Side-Chain Swaps in a Minibinder Against Bacterial DinB

Target, the damage-inducible protein DinB: MIYWQNQIKMTELIEVWQIHNRINLFLLEAAKDNLADVSASKGRTVGAQFAHMHSVRLAWLGQAKLDLPAKISKADYLNSELLKTSLIASGEVVKKTLISSLESGKNLARFKPSIIAFIAYLISHESHHRGQITLALKQSGHKLDQKTSYALHDWAKQ

Starting binder, 64 residues: SKTKVFTNRSALKREQMKALKKSGAGPALDLLEDADDDDDDDLETLIIVIPILESLGNERFIFV

The predicted pose of the binder on its target:
Amino acid sequence: MIYWQNQIKMTELIEVWQIHNRINLFLLEAAKDNLADVSASKGRTVGAQFAHMHSVRLAWLGQAKLDLPAKISKADYLNSELLKTSLIASGEVVKKTLISSLESGKNLARFKPSIIAFIAYLISHESHHRGQITLALKQSGHKLDQKTSYALHDWAKQ
Amino acid sequence: SKTKVFTNRSALKREQMKALKKSGAGPALDLLEDADDDDDDDLETLIIVIPILESLGNERFIFV
Repeated sequence: MIYWQNQIKMTELIEVWQIHNRINLFLLEAAKDNLADVSASKGRTVGAQFAHMHSVRLAWLGQAKLDLPAKISKADYLNSELLKTSLIASGEVVKKTLISSLESGKNLARFKPSIIAFIAYLISHESHHRGQITLALKQSGHKLDQKTSYALHDWAKQ
Repeated sequence: SKTKVFTNRSALKREQMKALKKSGAGPALDLLEDADDDDDDDLETLIIVIPILESLGNERFIFV
């Protein structure tokens, strides 16, 4: 393999993950007073959606011999500070997993495609849930203002 | 056959729980235990667990 032709820089992949997770945390801060909101169809609260993002990260990472942060129990789904610290902590484990995979050349044990595909999967999945969060906020009378809504999509200025 | 087909969410969840416990997959089991198998929003959780179980060498589960 010719190193220069096909290399994706580790720093660029870390940047992609970090931009994505900062947007999660930005949305959490904007939604912190409305974590009990649900969409018109009910279902998960806004807080439960953030907790779900964390739990899915842990479920995939769970066979790696890494220190994993604690799960978020249902009693804590409305605890904005615990949601924040949990998403930061599991986000750091994802970053460490990315680094370890790129250095060793080994994929994540439970995820057969490349580590790049795993990062993309998490971003796609969590972006899906950010959409559900913004819908629940809107349908509960807590629509994000225009500046905040724009910032959720503004990767170019992260 | 290593493939099981399910049309019932509760049956799927029960078999996934058994397989995850046998495999010692704590975080995936935690994720599944928090899912309400009667809630359409939590069907996603059951679907996410399918490939996790397959990667552990368990039976391939399919929900129809």

The binder meets DinB with its second and third helices. Helix 2 lies against target S55, V56, L58, K71 and K74. Helix 3 begins with a polar cluster: binder D41, D42, E44 and T45 engage target R44, and binder E44 also hydrogen bonds to target H52, H125 and H129. Farther along, binder I48, P51 and I52 cover a nonpolar patch formed by target V56, A59 and W60.

All structures and outcomes here are computed predictions, untested by experiment. Each variant is built from, and compared with, the best design so far, called the reference. Swaps always refer to binder residues.

Variant 1. A28R and L31F enlarge two side chains in helix 2, where A28 grazes target A59 and L31 rests on target S55 and V56. The predicted effect on affinity is strongly detrimental. No reliable bound arrangement emerges, so the new contacts are unknown. Crowding is a plausible cause, though either swap could be responsible.

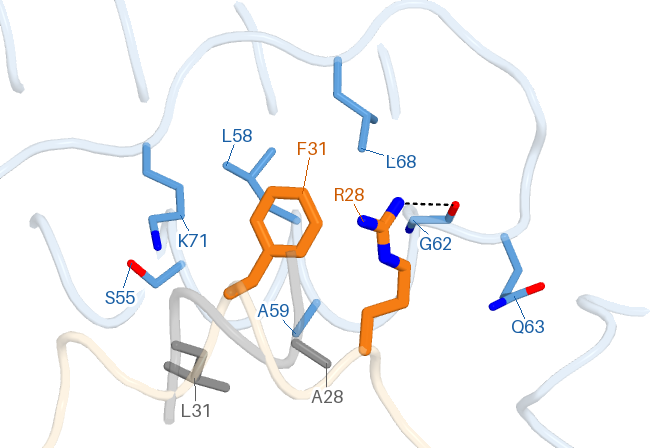
A28R and L31F near target S55, L58 and A59, with old side chains gray, new ones orange and target residues blue. Each close-up shows one of several predicted models, with close polar atoms joined by dashes; only those that persist from model to model count as bonds in the text.

Variant 2. D38E and D39E lengthen two acidic loop residues. D38 has no lasting contact, and D39 only brushes target G43. The change seems to help predicted binding, and this variant becomes the reference. Neither glutamate adds a contact, but binder D41 now packs against target R44, while binder L56 leaves target Q63. The loop may seat the start of helix 3 better, although the contacts offer no clear explanation.

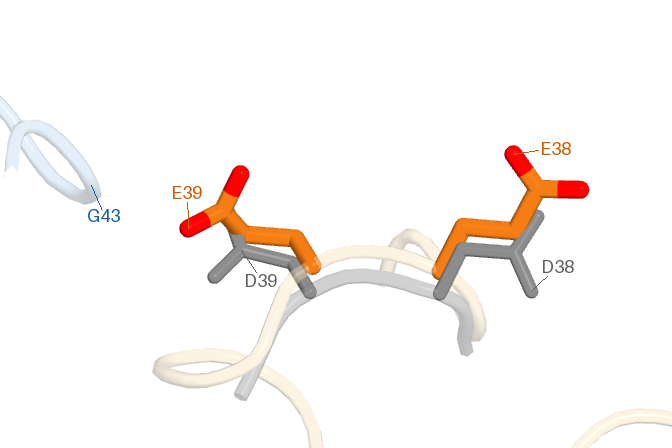
D38E and D39E beside target G43.

Variant 3. I52V removes one carbon from a helix 3 side chain that sits on target A59 and W60. In summary, the prediction is a setback. Valine only skims target A59 and Q63, and binder D34 and D41 lose hydrogen bonds to target K74 and R44, respectively. Isoleucine probably fills this space better, with the shorter residue letting the binder shift.

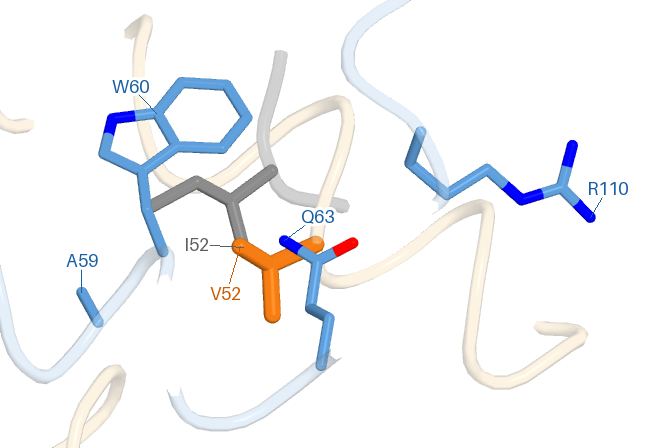
I52V with target A59, W60 and Q63.

Variant 4. D30Q is combined with I52V. D30 lies against target K71 and forms a salt bridge with it, while I52 covers target A59 and W60. Judged against the reference, the modelled hold on the target is far looser. The binder can no longer be placed with confidence. Since I52V alone costs less, replacing the carboxylate with a neutral amide appears to add to the damage.

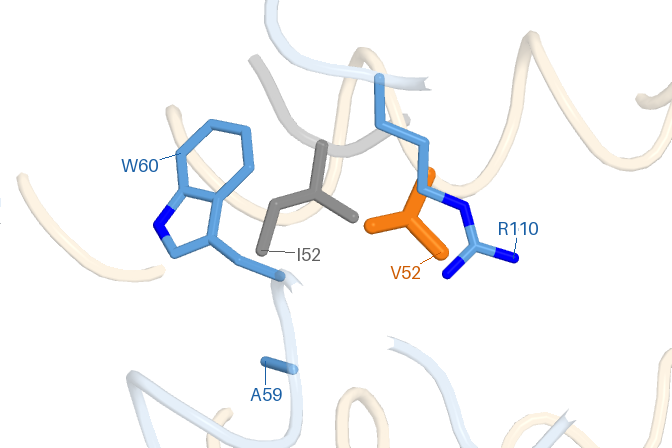
I52V near target A59, W60 and R110.

Variant 5. I48Y puts an aromatic ring in the middle of helix 3, where isoleucine touches target V56 and H125. If the binder acquires this swap, the complex is expected to be much less stable. The prediction settles on no dependable pose. A long, rigid tyrosine probably cannot fit where the compact isoleucine does.

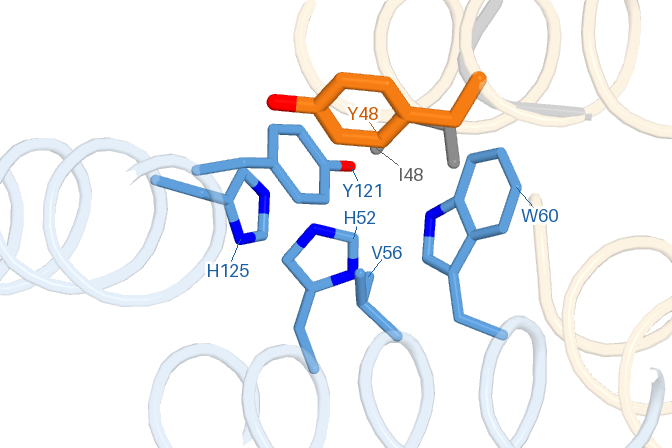
I48Y among target H52, V56, W60 and H125.

Variant 6. D30E lengthens the acid paired with target K71, and E39Y replaces a loop residue that grazes target G43. With these swaps, predicted binding suffers. Binder E30 still touches target K71 but loses the salt bridge. The tyrosine settles on target G43 and R44, while binder D41 loses its packing and hydrogen bonds with that arginine. The ring may displace a more useful partner, though the two swaps cannot be separated.

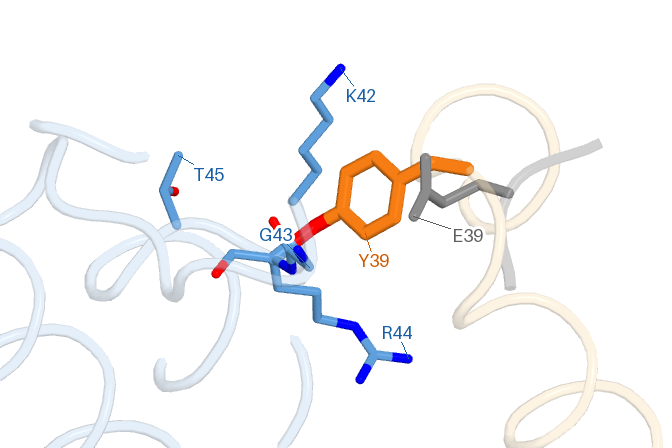
E39Y beside target K42, G43 and R44.

Variant 7. A28L and L31Y add bulk to helix 2. In the reference, A28 contacts target A59, and L31 contacts target S55, V56 and A59. The computed effect on affinity is severely detrimental. As in variant 1, no trustworthy complex results. Both variants pair a larger residue at binder position 28 with a ring at 31, suggesting that this face lies too close to DinB for that combination.

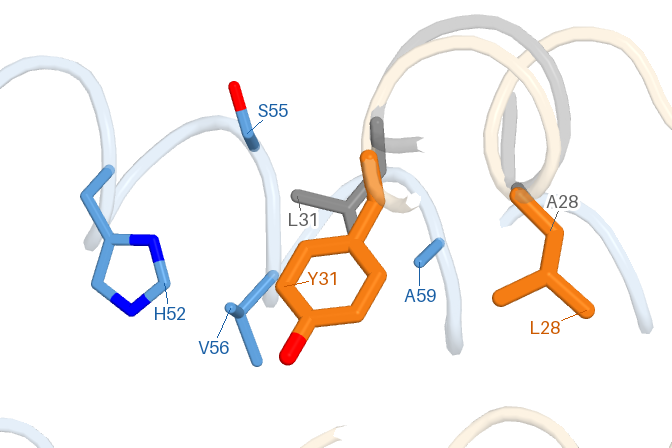
A28L and L31Y facing target S55, V56 and A59.

Variant 8. D34Q accompanies I48W. D34 packs against target K74 and makes a backbone hydrogen bond to it, while I48 meets target V56 and H125. The change seems to hurt predicted binding badly, leaving no credible pose to inspect. Tryptophan is the likelier culprit, given the result with tyrosine at the same position, but D34Q may contribute.

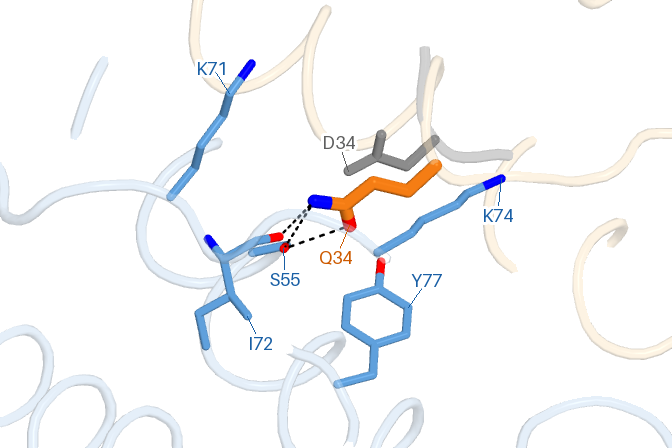
D34Q near target K71, K74 and Y77.

Variant 9. D42Q neutralizes a salt-bridge partner of target R44, and I52V shortens the residue on target A59 and W60. Overall, the pair is a predicted setback. The glutamine finds no stable contact, and the valine scarcely reaches target A59. Binder D41 takes up a salt bridge with target R44, and binder D36 bonds to that arginine's backbone, which may cushion the lost charge. Because I52V is unfavorable alone, the cost of D42Q remains uncertain.

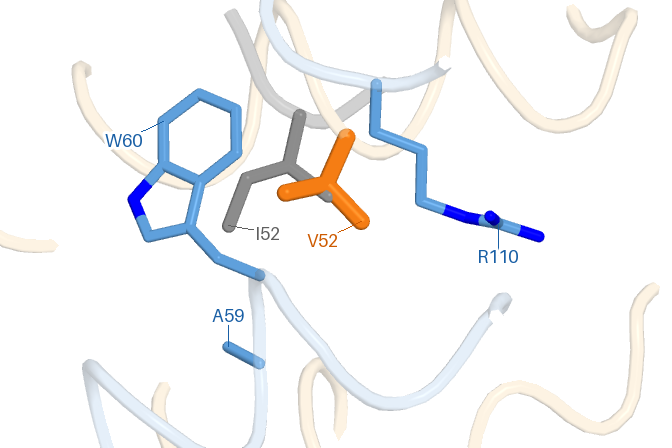
I52V alongside target A59, W60 and R110.

Variant 10. P51M replaces a helix 3 proline that rests on target W60. Compared with the reference, the predicted hold is far firmer, and the swap is carried forward. Methionine keeps the contact with target W60 and also reaches target Y121. Its flexible, sulfur-containing side chain suits aromatic surfaces. Removing proline may also steady the helix by restoring a backbone hydrogen bond donor. Nearby, binder L56 regains its contact with target Q63 and gives up one with target R110.

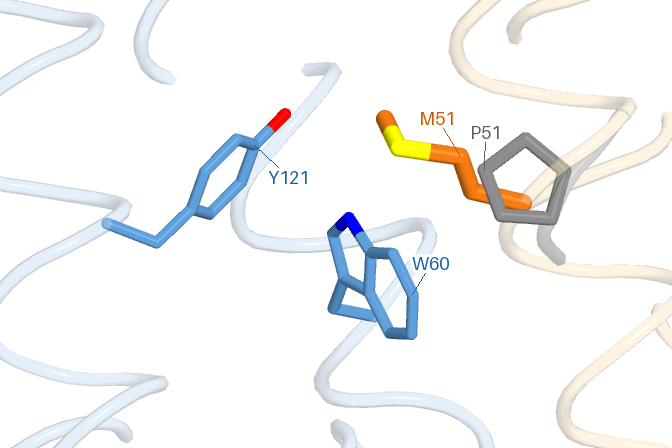
P51M with target W60 and Y121.

Variant 11. N58R adds a positive charge at a loop position with no persistent target contact. With this swap, the complex is expected to be about as stable as before, and the reference stands. Arginine finds no partner either, probably because it lies too far from DinB.

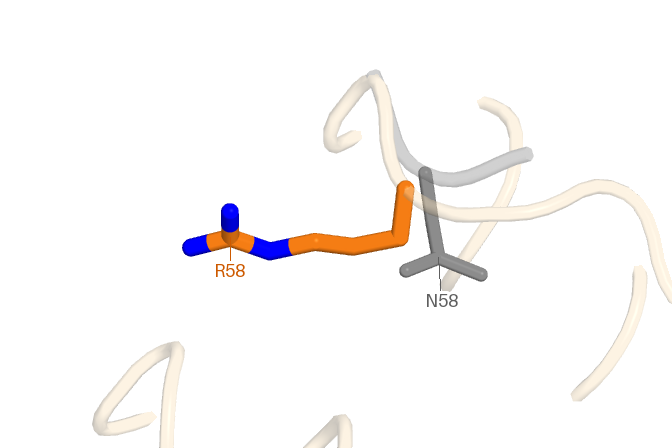
N58R, with no target residue close enough to draw.

Variant 12. P27A and L31M alter helix 2, where P27 touches target L58 and L68, and L31 covers target S55, V56 and A59. Here predicted binding improves, and both swaps enter the reference. Alanine retains only target L58, methionine keeps leucine's partners, and binder D30 loses its salt bridge to target K71. These contacts do not explain the gain. Unbranched methionine may fit the surface more easily, or alanine may favor the helix.

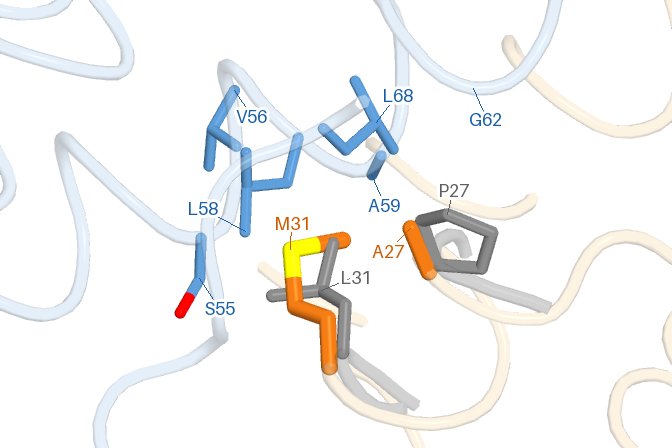
P27A and L31M near target S55, V56, L58 and A59.

Variant 13. E54R reverses the charge of a helix 3 residue that makes no lasting contact with DinB. Essentially no effect on affinity is expected, and the swap is not kept. The arginine also stays unengaged, suggesting that charge matters little here.

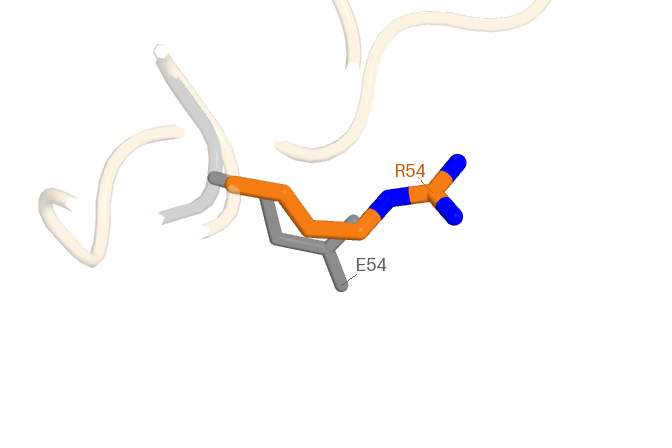
E54R, with no target residue within drawing range.

Variant 14. A27V adds branching next to target L58, and I48M removes it next to target V56. The change seems to hurt modelled binding greatly. Valine touches target L58 and A59, while methionine leaves target V56 for target A59 and W60. Binder A28 and M31 both lose target A59, and binder D30 loses target K71. Either swap could be prying helix 2 away, and the new contacts evidently do not compensate.

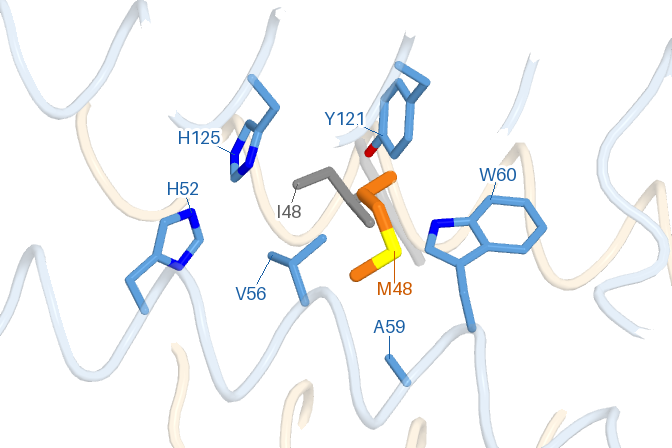
I48M among target V56, A59 and W60.

Variant 15. E54R is paired with F63Y, which adds a hydroxyl in strand 2. Neither original residue holds a contact with the target. In sum, the prediction is a neutral change, so the reference stays. Both replacements likewise lack steady partners, which probably explains the result.

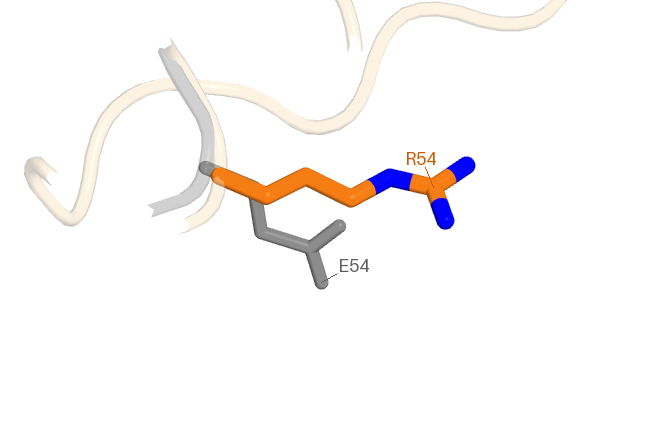
E54R, with no target residue near enough to appear.

Variant 16. D41H and T45Y bring rings into the polar cluster. Both original residues hydrogen bond to target R44, and D41 also packs against it. Relative to the reference, the computed hold is much looser. Histidine lies against target G43 and R44 and still bonds through its own backbone, but the bond to the arginine's backbone is gone. Tyrosine leaves the arginine to pack and hydrogen bond with target H52. A weaker network around target R44 is the likely cause, although neither swap is tested alone.

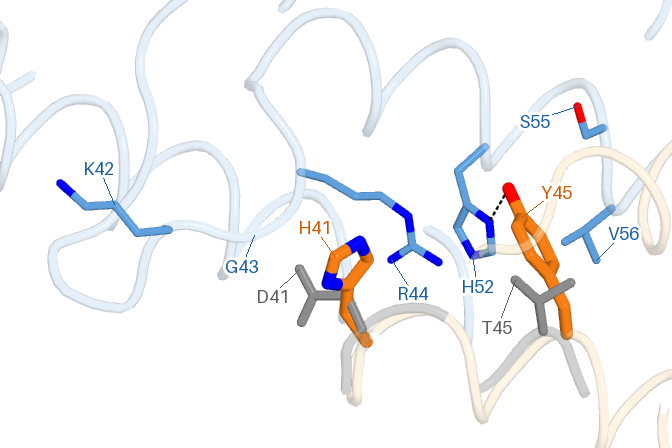
D41H and T45Y near target G43, R44 and H52.

Variant 17. K4R in strand 1 and E59P in a loop replace residues with no regular target contact. Should the binder acquire both, the complex is predicted to be roughly as stable as before, and neither is retained. The new residues also stay clear of DinB, consistent with their having little influence.

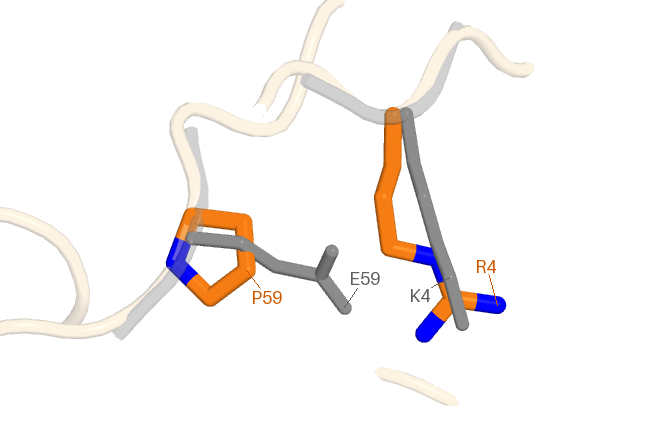
K4R and E59P, with no target residue close enough to show.

The best design is variant 12, which carries P27A, L31M, D38E, D39E and P51M. It is predicted to bind far better than the starting binder, and its interface is modelled with confidence.

Final binder: SKTKVFTNRSALKREQMKALKKSGAGAALDMLEDADDEEDDDLETLIIVIMILESLGNERFIFV

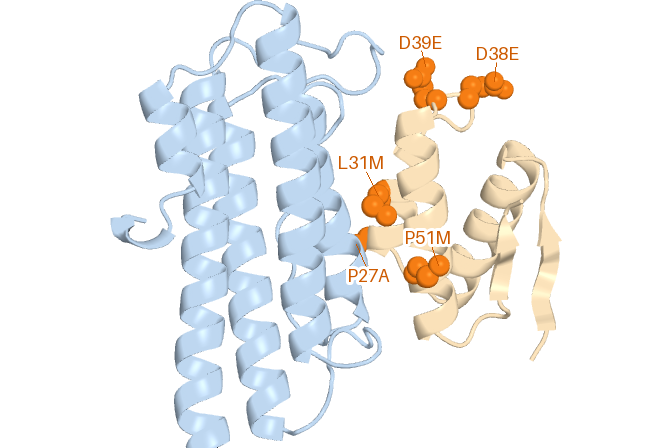
The final complex, with the target pale blue, the binder pale orange and side chains that differ from the start as orange spheres.

Against DinB, the predictions favor a polar anchor beside closely fitted nonpolar side chains. The anchor uses binder D41, D42, E44 and T45 to surround target R44, with binder E44 also bonding to the target's histidines. Glutamates at binder positions 38 and 39 are favored as a pair. Along helix 3, the preferred residues are isoleucine at 48 against target V56, methionine at 51 against target W60, and isoleucine at 52 across target A59 and W60. Helix 2 does best with alanines at 27 and 28 and methionine at 31, while its D30 and D34 meet target K71 and K74.

The predictions disfavor an aromatic ring at binder position 48 and shortening to valine at 52. Paired swaps also argue against bulk at binder positions 28 and 31, rings at 41 and 45, and valine at 27 with methionine at 48. The swaps tried away from the interface, at binder positions 4, 54, 58, 59 and 63, offer no predicted gain.